The nanobody studied here covered a mostly loop-built surface of tRNA pseudouridine synthase B from Bacteroidota, edged by strand and helix. This surface offered hydrophobic side chains, exposed backbone and several charged groups.

Target sequence: MQESVIEYFRAGRILAIDKPLKWTSFDVVNKCRWMLCKTLGIKKLKVGHAGTLDPLASGVVVLCIGKSTKDIEKIQLQKKVYRATIKFGETTPSFDLESEVDNTYPWEHISRKSIEDVLPRFIGSIKQIPPIFSACKIEGKRAYELARKGKEVELEPKQIEIYDISVLGFNPPYLSLEISCGKGTYIRSLARDLGTALDSGAHLTELARLSVGEYTLDNAIKIEEFSNYIENTIKNIQQ

Starting nanobody (VHH) sequence: EVQLVESGGGLVQAGGSLRLSCVASGIISRYNIMAWYRQPPGNERDWVATILGEITRSADSVKGRFTVSRDNAKNTLYLQMNSLEPEDTATYYCWDYFRNIWGQGTLVTVSS

Predicted structure:
């Protein structure tokens, strides 16, 4: 392998990777590092990611390669855009589909107007409590079960920024949103809190990160296409 | 519309104790998340403690000294403050997380 190709990656690359469902952000890093090292014929390459994405979320993971791993913290501070689907009328302990429904609530009173009336409460500089199990299960048994399994219930409110929330559609009981936000925002908490604000319960059914700053899903590389990306990059360098 | 009113502040010597109360004008569900914050003179509001049902969490700076509790029958949130230090001098506020409403505050002054 030409040294110029190896140096192209070691000098620093920042790539948007389209993370599939059920993968961790660490799985993405490991797979991409392995493929790069194998194809380049090298033993070591610095590879990291610039912001965790939940296993049950899909979309943009920003991969930093070589010297660009020094930019990880700068990228983590950039604006994120999410697309989310929220189901009203029920909750899960995790406020997504990682856990099973634990409570049901009335939801037929919820309308496009009631949603639009409440959404401004969540825009701006706000305090958000990270995801916890539903309130109906917190009094004793459920919290004890989480603590016994080594999980912590975090109740310290965190300062976050939500720049905008747009309604993409409302097909009751399902609400689709586009959310523009800063570092540390939990979309699962937004789902919980929106459900409560509308006198109901809610959880996520879908979540996709559409962008991190300038790194978008449109220019993201799928895992199954990463080998082709490496091969095309080598070809272009060797021209 | 729920309103929150804090009371029980005052002047206390270092090492002393106070119990703050926050009375809600309406029913506070046990599912509500309630918190205490404090604002030292010339500073921003700092988180003190949060309660959800029977679960409580406190800031490291007050852990072991302050205890948050609630009496749902009285729609009242409490903050028991023990081993008070001059650094605990602040206006103490209660906060309803889901409604995003604050009380007016009660001043606690801890003299050395």
């Amino acid at each position: 392998m030409q040294e110029s190709v190896i140096e192209y990656f070691r000098a620093g690359r920042i790539l948007a990777i389209d993370k599939p469902l059920k993968w961790t952000s660490f799985d993405v890093v490991n797979k991409c590092r392995w493929m790069l090292c194998k194809t380049l014929g090298i033993k070591k390459l610095k590879v990291g990611h610039a912001g965790t994405l939940d296993p049950l979320a899909s979309g943009v993971v920003v991969l930093c390669i070589g010297k660009s791993t020094k930019d990880i913290e700068k990228i983590q501070l950039q604006k994120k855009v999410y697309r989310a689907t929220i189901k009203f009328g029920e909750t899960t302990p995790s406020f997504d589909l990682e856990s099973e429904v634990d409570n049901t609530y009335p939801w037929e009173h919820i309308s496009r107007k009631s949603i639009e009336d409440v959404l401004p409460r969540f825009i701006g500089s706000i305090k958000q409590i990270p995801p916890i199990f539903s309130a109906c299960k917190i009094e004793g048994k459920r919290a004890y079960e989480l603590a016994r399994k080594g999980k912590e219930v975090e109740l310290e409110p965190k300062q976050i920024e939500i720049y905008d929330i747009s309604v993409l559609g409302f097909n009751p009981p399902y609400l689709s949103l586009e959310i523009s936000c800063g570092k540390g925002t939990y979309i699962r908490s937004l789902a919980r809190d929106l459900g409560t604000a509308l006198d109901s319960g809610a959880h996520l059914t879908e979540l996709a990160r559409l962008s991190v700053g300038e790194y978008t899903l449109d220019n993201a590389i799928k895992i199954e296409e990463f080998s082709n990306y490496i091969e095309n990059t080598i070809k272009n360098i060797q021209q | 519309e729920v309103q929150l009113v804090e009371s029980g502040g005052g002047l206390v010597q270092a090492g002393g104790s106070l119990r703050l109360s926050c009375v809600a004008s309406g029913i506070i569900s046990r599912y509500n998340i309630m918190a205490w914050y404090r604002q030292p003179p010339g500073n921003e509001r700092d988180w003190v403690a949060t309660i959800l049902g029977e679960i409580t969490r406190s800031a490291d700076s007050v852990k072991g000294r302050f205890t948050v509790s609630r009496d749902n029958a009285k729609n009242t949130l409490y903050l028991q403050m023990n081993s008070l230090e001059p650094e605990d001098t602040a206006t103490y506020y209660c906060w309803d997380y889901f409604r995003n409403i604050w009380g007016q505050g009660t001043l606690v002054t801890v003299s050395s």

All structures and shifts in binding described here were computed rather than measured. Residues are numbered sequentially along each chain, not by an antibody scheme. Every change was made in the binder, and each mutant was compared with the reference, the best design up to that point.

## Mutant 1: W95D

Trp95 in CDR3 lay against the target's Lys127 and Pro157. With aspartate there, the design ranked far worse and could not be placed reliably. A small, charged side chain probably could not replace the broad indole ring, even with a lysine nearby.

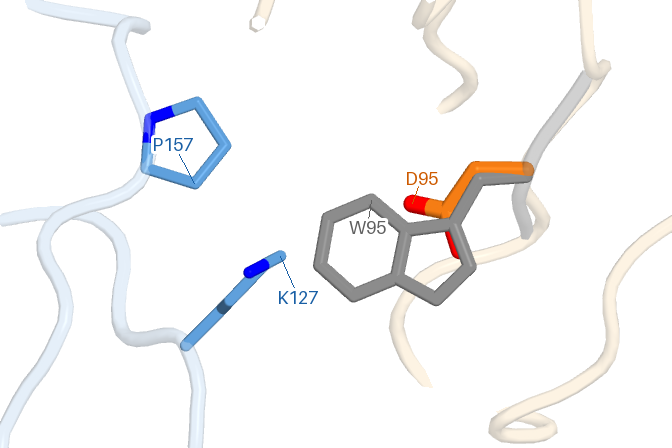
W95D laid onto the earlier pose by target Lys127 and Pro157, with the old side chain gray, the new one orange and target residues blue. Here and below, any dashes link polar atoms that lie close in one sampled model; the text goes by what most predictions agree on, which may be fewer bonds.

## Mutant 2: T50V+Y97V

Thr50 in CDR2 touched target Leu155 and hydrogen-bonded to its backbone. Tyr97 in CDR3 contacted target Gln128, Ile129 and Asp193, with hydrogen bonds to Arg192, Asp193 and the Ile129 backbone. Predicted binding was far weaker, and no dependable pose emerged. Valine lacks a hydroxyl, so lost hydrogen bonds at either site could have been responsible.

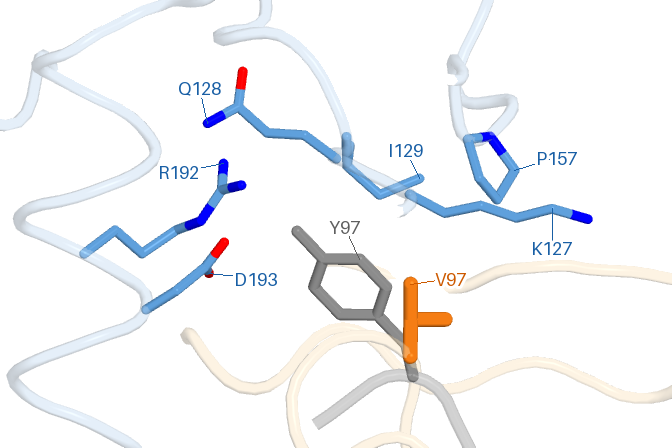
Y97V near target Gln128, Ile129, Arg192 and Asp193.

## Mutant 3: R30V+G53T

Arg30 in CDR1 rested on target Glu139, while Gly53 in CDR2 had no lasting contact. The pair was far inferior by the score, leaving the binding mode uncertain. Threonine may have strained a turn that suited glycine, or arginine's loss may have mattered; the two were not separated.

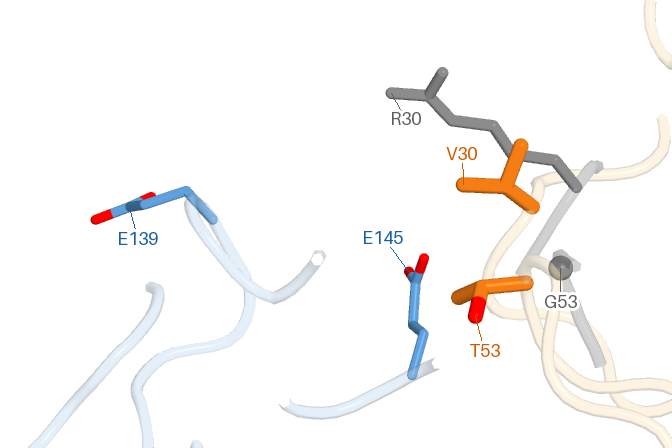
R30V+G53T with target Glu139 and Glu145.

## Mutant 4: L52P+G53A+Y97R

Leu52 in CDR2 met target Ile138 and Leu155, Gly53 had no steady partner, and Tyr97 bridged target Ile129 and Asp193. This mutant ranked far worse and gave no convincing complex. Proline could have distorted CDR2, and flexible arginine may have been a poor substitute for the tyrosine ring.

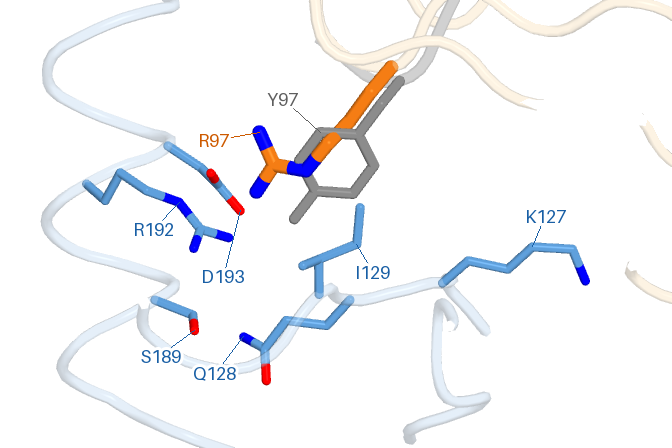
Y97R laid onto the earlier pose, near target Ile129, Arg192 and Asp193.

## Mutant 5: I33L+L52G

Ile33 in CDR1 touched target Ile129, and Leu52 lay against target Ile138 and Leu155. Predicted binding became far weaker, with no trustworthy placement. Glycine removed a hydrophobic side chain and probably loosened the loop, although altered branching at position 33 may also have contributed.

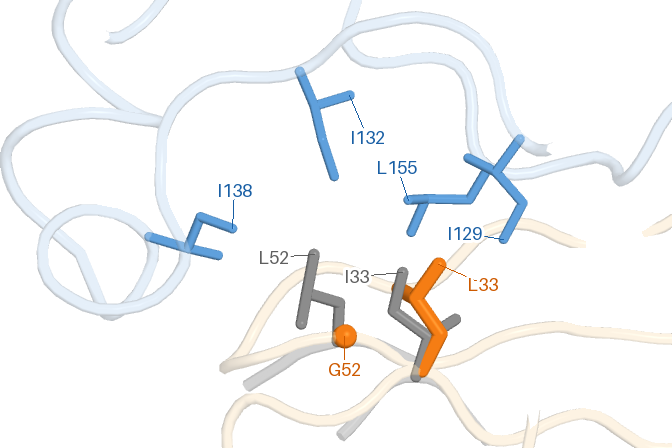
I33L+L52G laid onto the earlier pose, with target Ile129, Ile132, Ile138 and Leu155.

## Mutant 6: I55F+R57S

In CDR2, Ile55 contacted target Ala143 and Leu155, while Arg57 touched that leucine and hydrogen-bonded to the target's Val153 backbone. The mutant ranked better and became the reference.

The pose shifted. Phe55 reached target Phe133, Tyr144, Ala147 and Val153, Ser57 stayed against Leu155, and binder Trp102 left target Lys127. The aromatic ring plausibly covered this hydrophobic patch more fully, though neither change was tested alone.

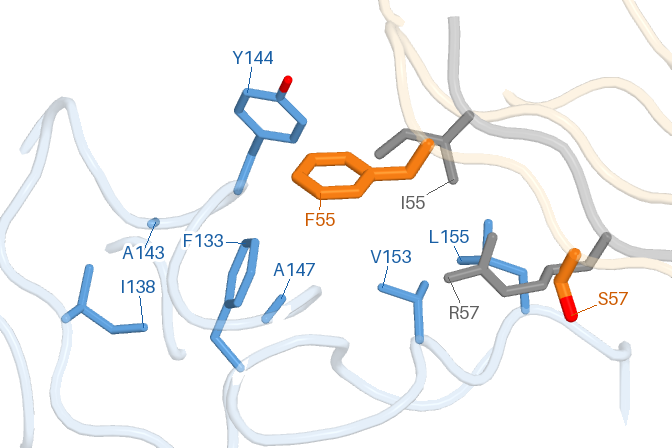
I55F+R57S among target Phe133, Tyr144, Ala147, Val153 and Leu155.

## Mutant 7: F98I

Phe98 in CDR3 lay on the target's helical Asp193 and Thr196, and its backbone hydrogen-bonded to target Arg121. Isoleucine was superior by the score and was carried forward.

Ile98 lacked that hydrogen bond but kept the other contacts and added target Ala197, suggesting that a compact, branched side chain fitted the helix better. Elsewhere, binder Tyr31 gained target Tyr105, and binder Leu52 exchanged target Ile132 for Arg192.

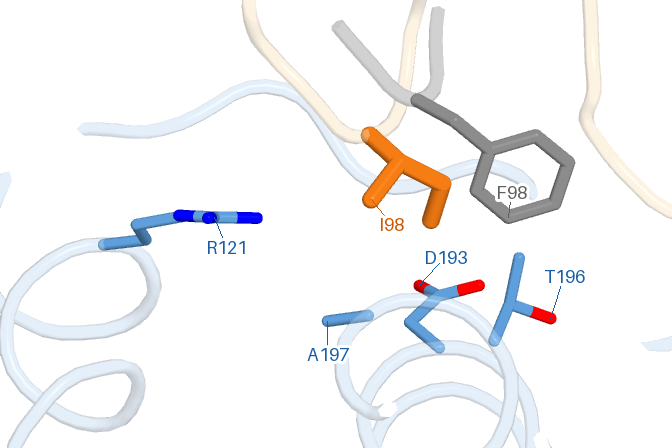
F98I beside target Arg121, Asp193, Thr196 and Ala197.

## Mutant 8: S58Y

Ser58 in CDR2 made no persistent contact with the target. Predicted binding was essentially unchanged, so the reference stood. Tyrosine found no partner either, presumably because this position lay outside the interface.

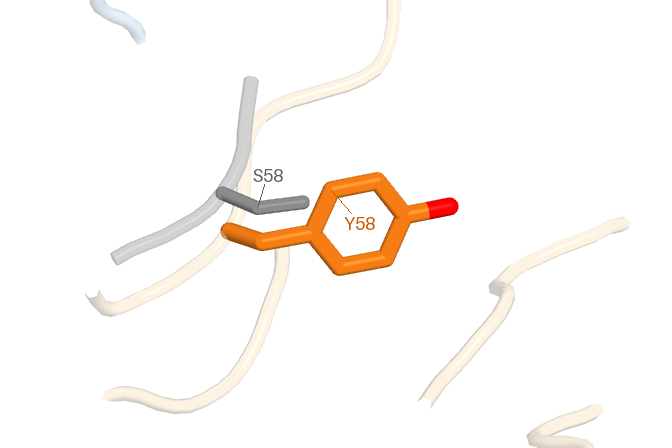
S58Y, with no target residue close enough to draw.

## Mutant 9: S58Y+N100D

Neither Ser58 nor Asn100 in CDR3 steadily engaged the target. The mutant ranked about the same and was not kept. Both replacements also lacked stable contacts, which likely explained why extra bulk and charge mattered little.

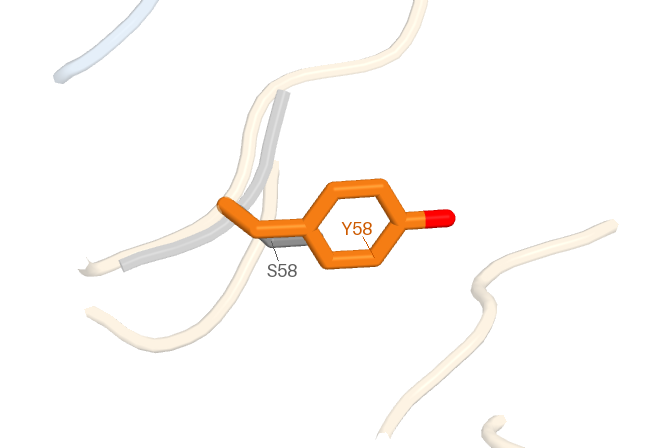
S58Y in the double mutant, with no target residue near enough to show.

## Mutant 10: R30G+L52F+S57N

Arg30 now only grazed target Asn103, and Leu52 contacted target Leu155 and Arg192. Ser57 touched the same leucine and, in this reference, hydrogen-bonded to the target's Val153 backbone. By the score the mutant was about equal, and the reference remained.

Gly30 had no steady contact, Phe52 added target Ile132, and Asn57 preserved serine's interactions. The main CDR2 contacts survived, which may explain the tolerance.

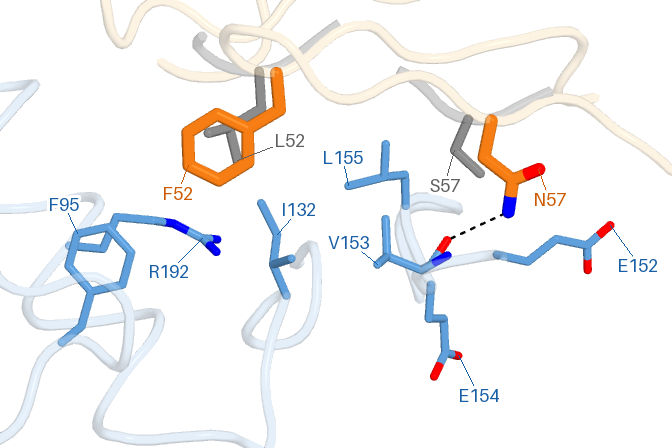
L52F+S57N with target Ile132, Val153, Leu155 and Arg192.

## Mutant 11: L52D+S57D+Y97M

Leu52 and Ser57 both met target Leu155, while Tyr97 held its hydrogen bonds to target Ile129, Arg192 and Asp193. Predicted binding was far weaker, and the complex had no reliable arrangement. Two carboxylates beside a leucine were probably costly, and methionine could not supply tyrosine's hydroxyl.

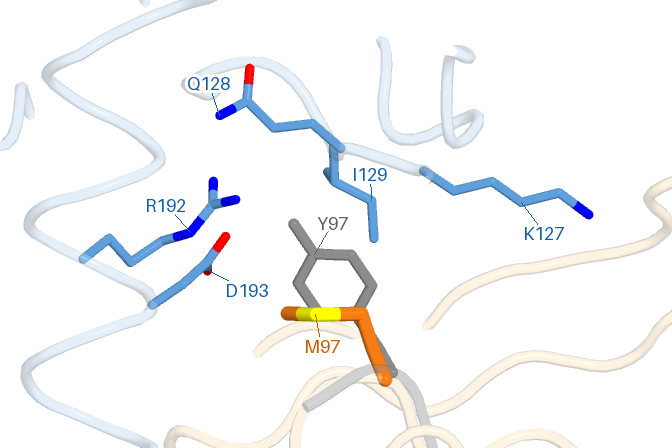
Y97M laid onto the earlier pose, by target Ile129, Arg192 and Asp193.

## Mutant 12: L52Y+Y97F

Leu52 sat against target Leu155 and Arg192, and Tyr97 linked the target's Ile129 backbone to its Arg192 and Asp193. The result was far inferior by the score.

Tyr52 kept leucine's contacts and added target Phe95, and binder Arg99 gained a salt bridge to target Asp199. Phe97 lay along target Lys127, Gln128 and Ile129 but made no hydrogen bonds. The missing hydroxyl was the likeliest cause, although L52Y could have shared the blame.

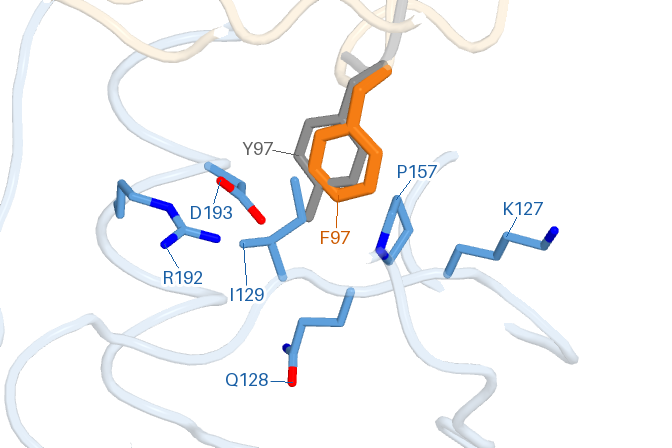
Y97F near target Lys127, Gln128, Ile129, Arg192 and Asp193.

## Mutant 13: L52F+S57P

Leu52 touched target Leu155 and Arg192, and Ser57 bonded to the target's Val153 backbone. This pair ranked far worse, without a credible pose. Because Phe52 had been tolerated in mutant 10, suspicion fell on proline, which restricts the backbone and cannot donate a hydrogen bond.

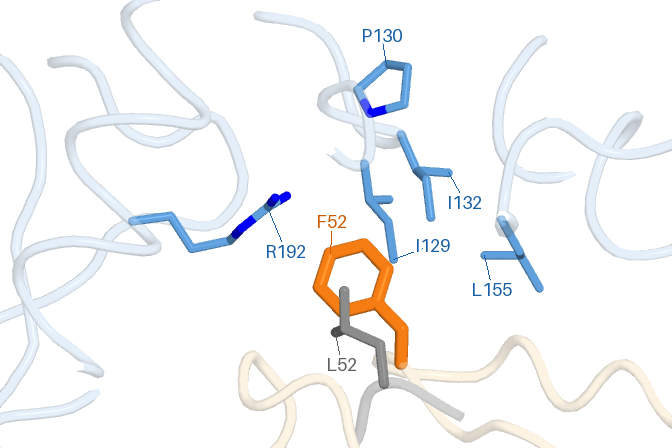
L52F with target Ile132, Leu155 and Arg192.

## Mutant 14: Y31L+N32D+N100D

In CDR1, Tyr31 contacted target Tyr105 and hydrogen-bonded to target Asn103, while Asn32 brushed target Thr196. Asn100 had no regular partner. Predicted binding was stronger, and this mutant became the reference.

None of the new side chains made steady contact. Instead, binder Ser29 gained a hydrogen bond to target Asp199, and binder Arg30 met target Tyr105 and bonded to Thr196. CDR1 may have settled differently, but no single change could be credited.

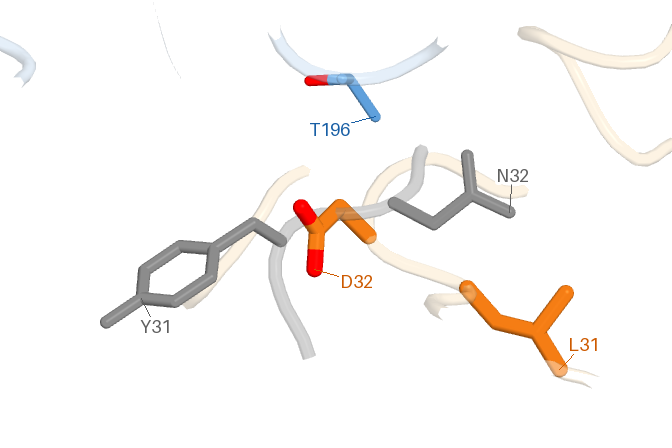
Y31L+N32D near target Thr196, with the old binder laid onto the new pose.

## Mutant 15: S57Q

Ser57 still touched target Leu155 and bonded to the Val153 backbone. Glutamine ranked about level, so serine stayed. Gln57 contacted both target residues and hydrogen-bonded to both backbones; the contacts did not explain why this brought no gain.

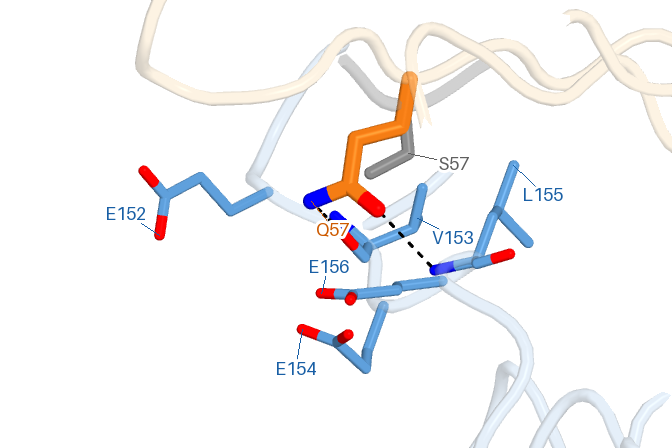
S57Q alongside the target loop from Glu152 to Glu156.

## Mutant 16: L52E+I98F

Leu52 met target Leu155 and Arg192, while Ile98 covered target Asp193, Thr196 and Ala197. The mutant was inferior by the score and was set aside.

Glu52 touched only target Ile132, and Phe98 only target Thr196. Binder Tyr37 gained target Lys127, but binder Ser29 and Lys63 lost their links to target Asp199 and Glu152, respectively. Reversing the favorable F98I probably hurt, as may have the charge at position 52.

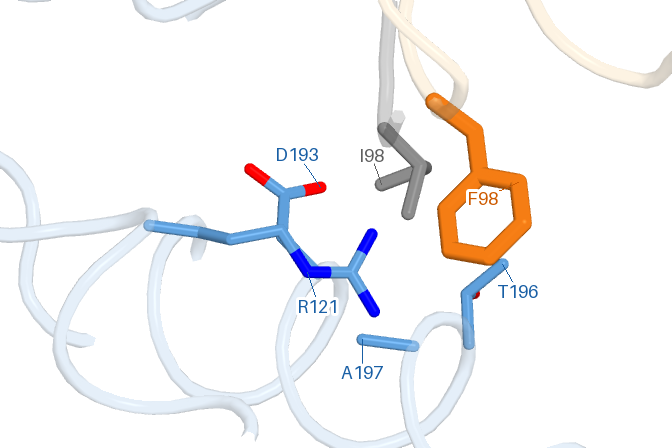
I98F by target Arg121, Asp193, Thr196 and Ala197.

## The resulting design

The best design was mutant 14, which carried I55F+R57S, F98I and Y31L+N32D+N100D. It ranked far better than the start, and its interface was predicted with confidence.

Final sequence: EVQLVESGGGLVQAGGSLRLSCVASGIISRLDIMAWYRQPPGNERDWVATILGEFTSSADSVKGRFTVSRDNAKNTLYLQMNSLEPEDTATYYCWDYIRDIWGQGTLVTVSS

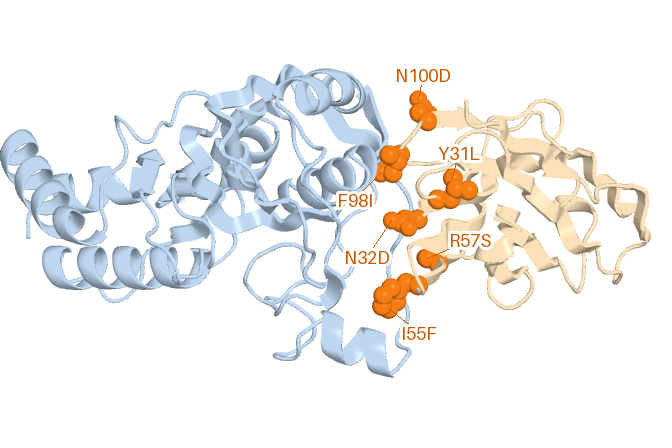
The whole final complex, with the target pale blue, the binder pale orange and side chains that differ from the start as orange spheres.

In CDR3, the predictions favored tryptophan at 95 against target Lys127 and Pro157, tyrosine at 97 bonding to target Ile129 and Asp193, and isoleucine over phenylalanine at 98 on the helix. Every mutant that replaced Tyr97 ranked far worse, though each carried other changes too.

In CDR2, they favored keeping Thr50 and Gly53, with leucine or phenylalanine at 52, an aromatic ring at 55 near target Phe133, and a neutral hydrogen-bond donor at 57 facing the target's Val153 backbone. Binder Ser29 and Arg30 added polar contacts, while framework Trp47 and Lys63 met the target loop spanning Glu152 to Pro157. Positions 58 and 100 tolerated the changes tried.

The predictions disfavored aspartate at 95 and, on the less direct evidence of combined changes, proline or acidic residues at 52 and 57, and glycine at 52.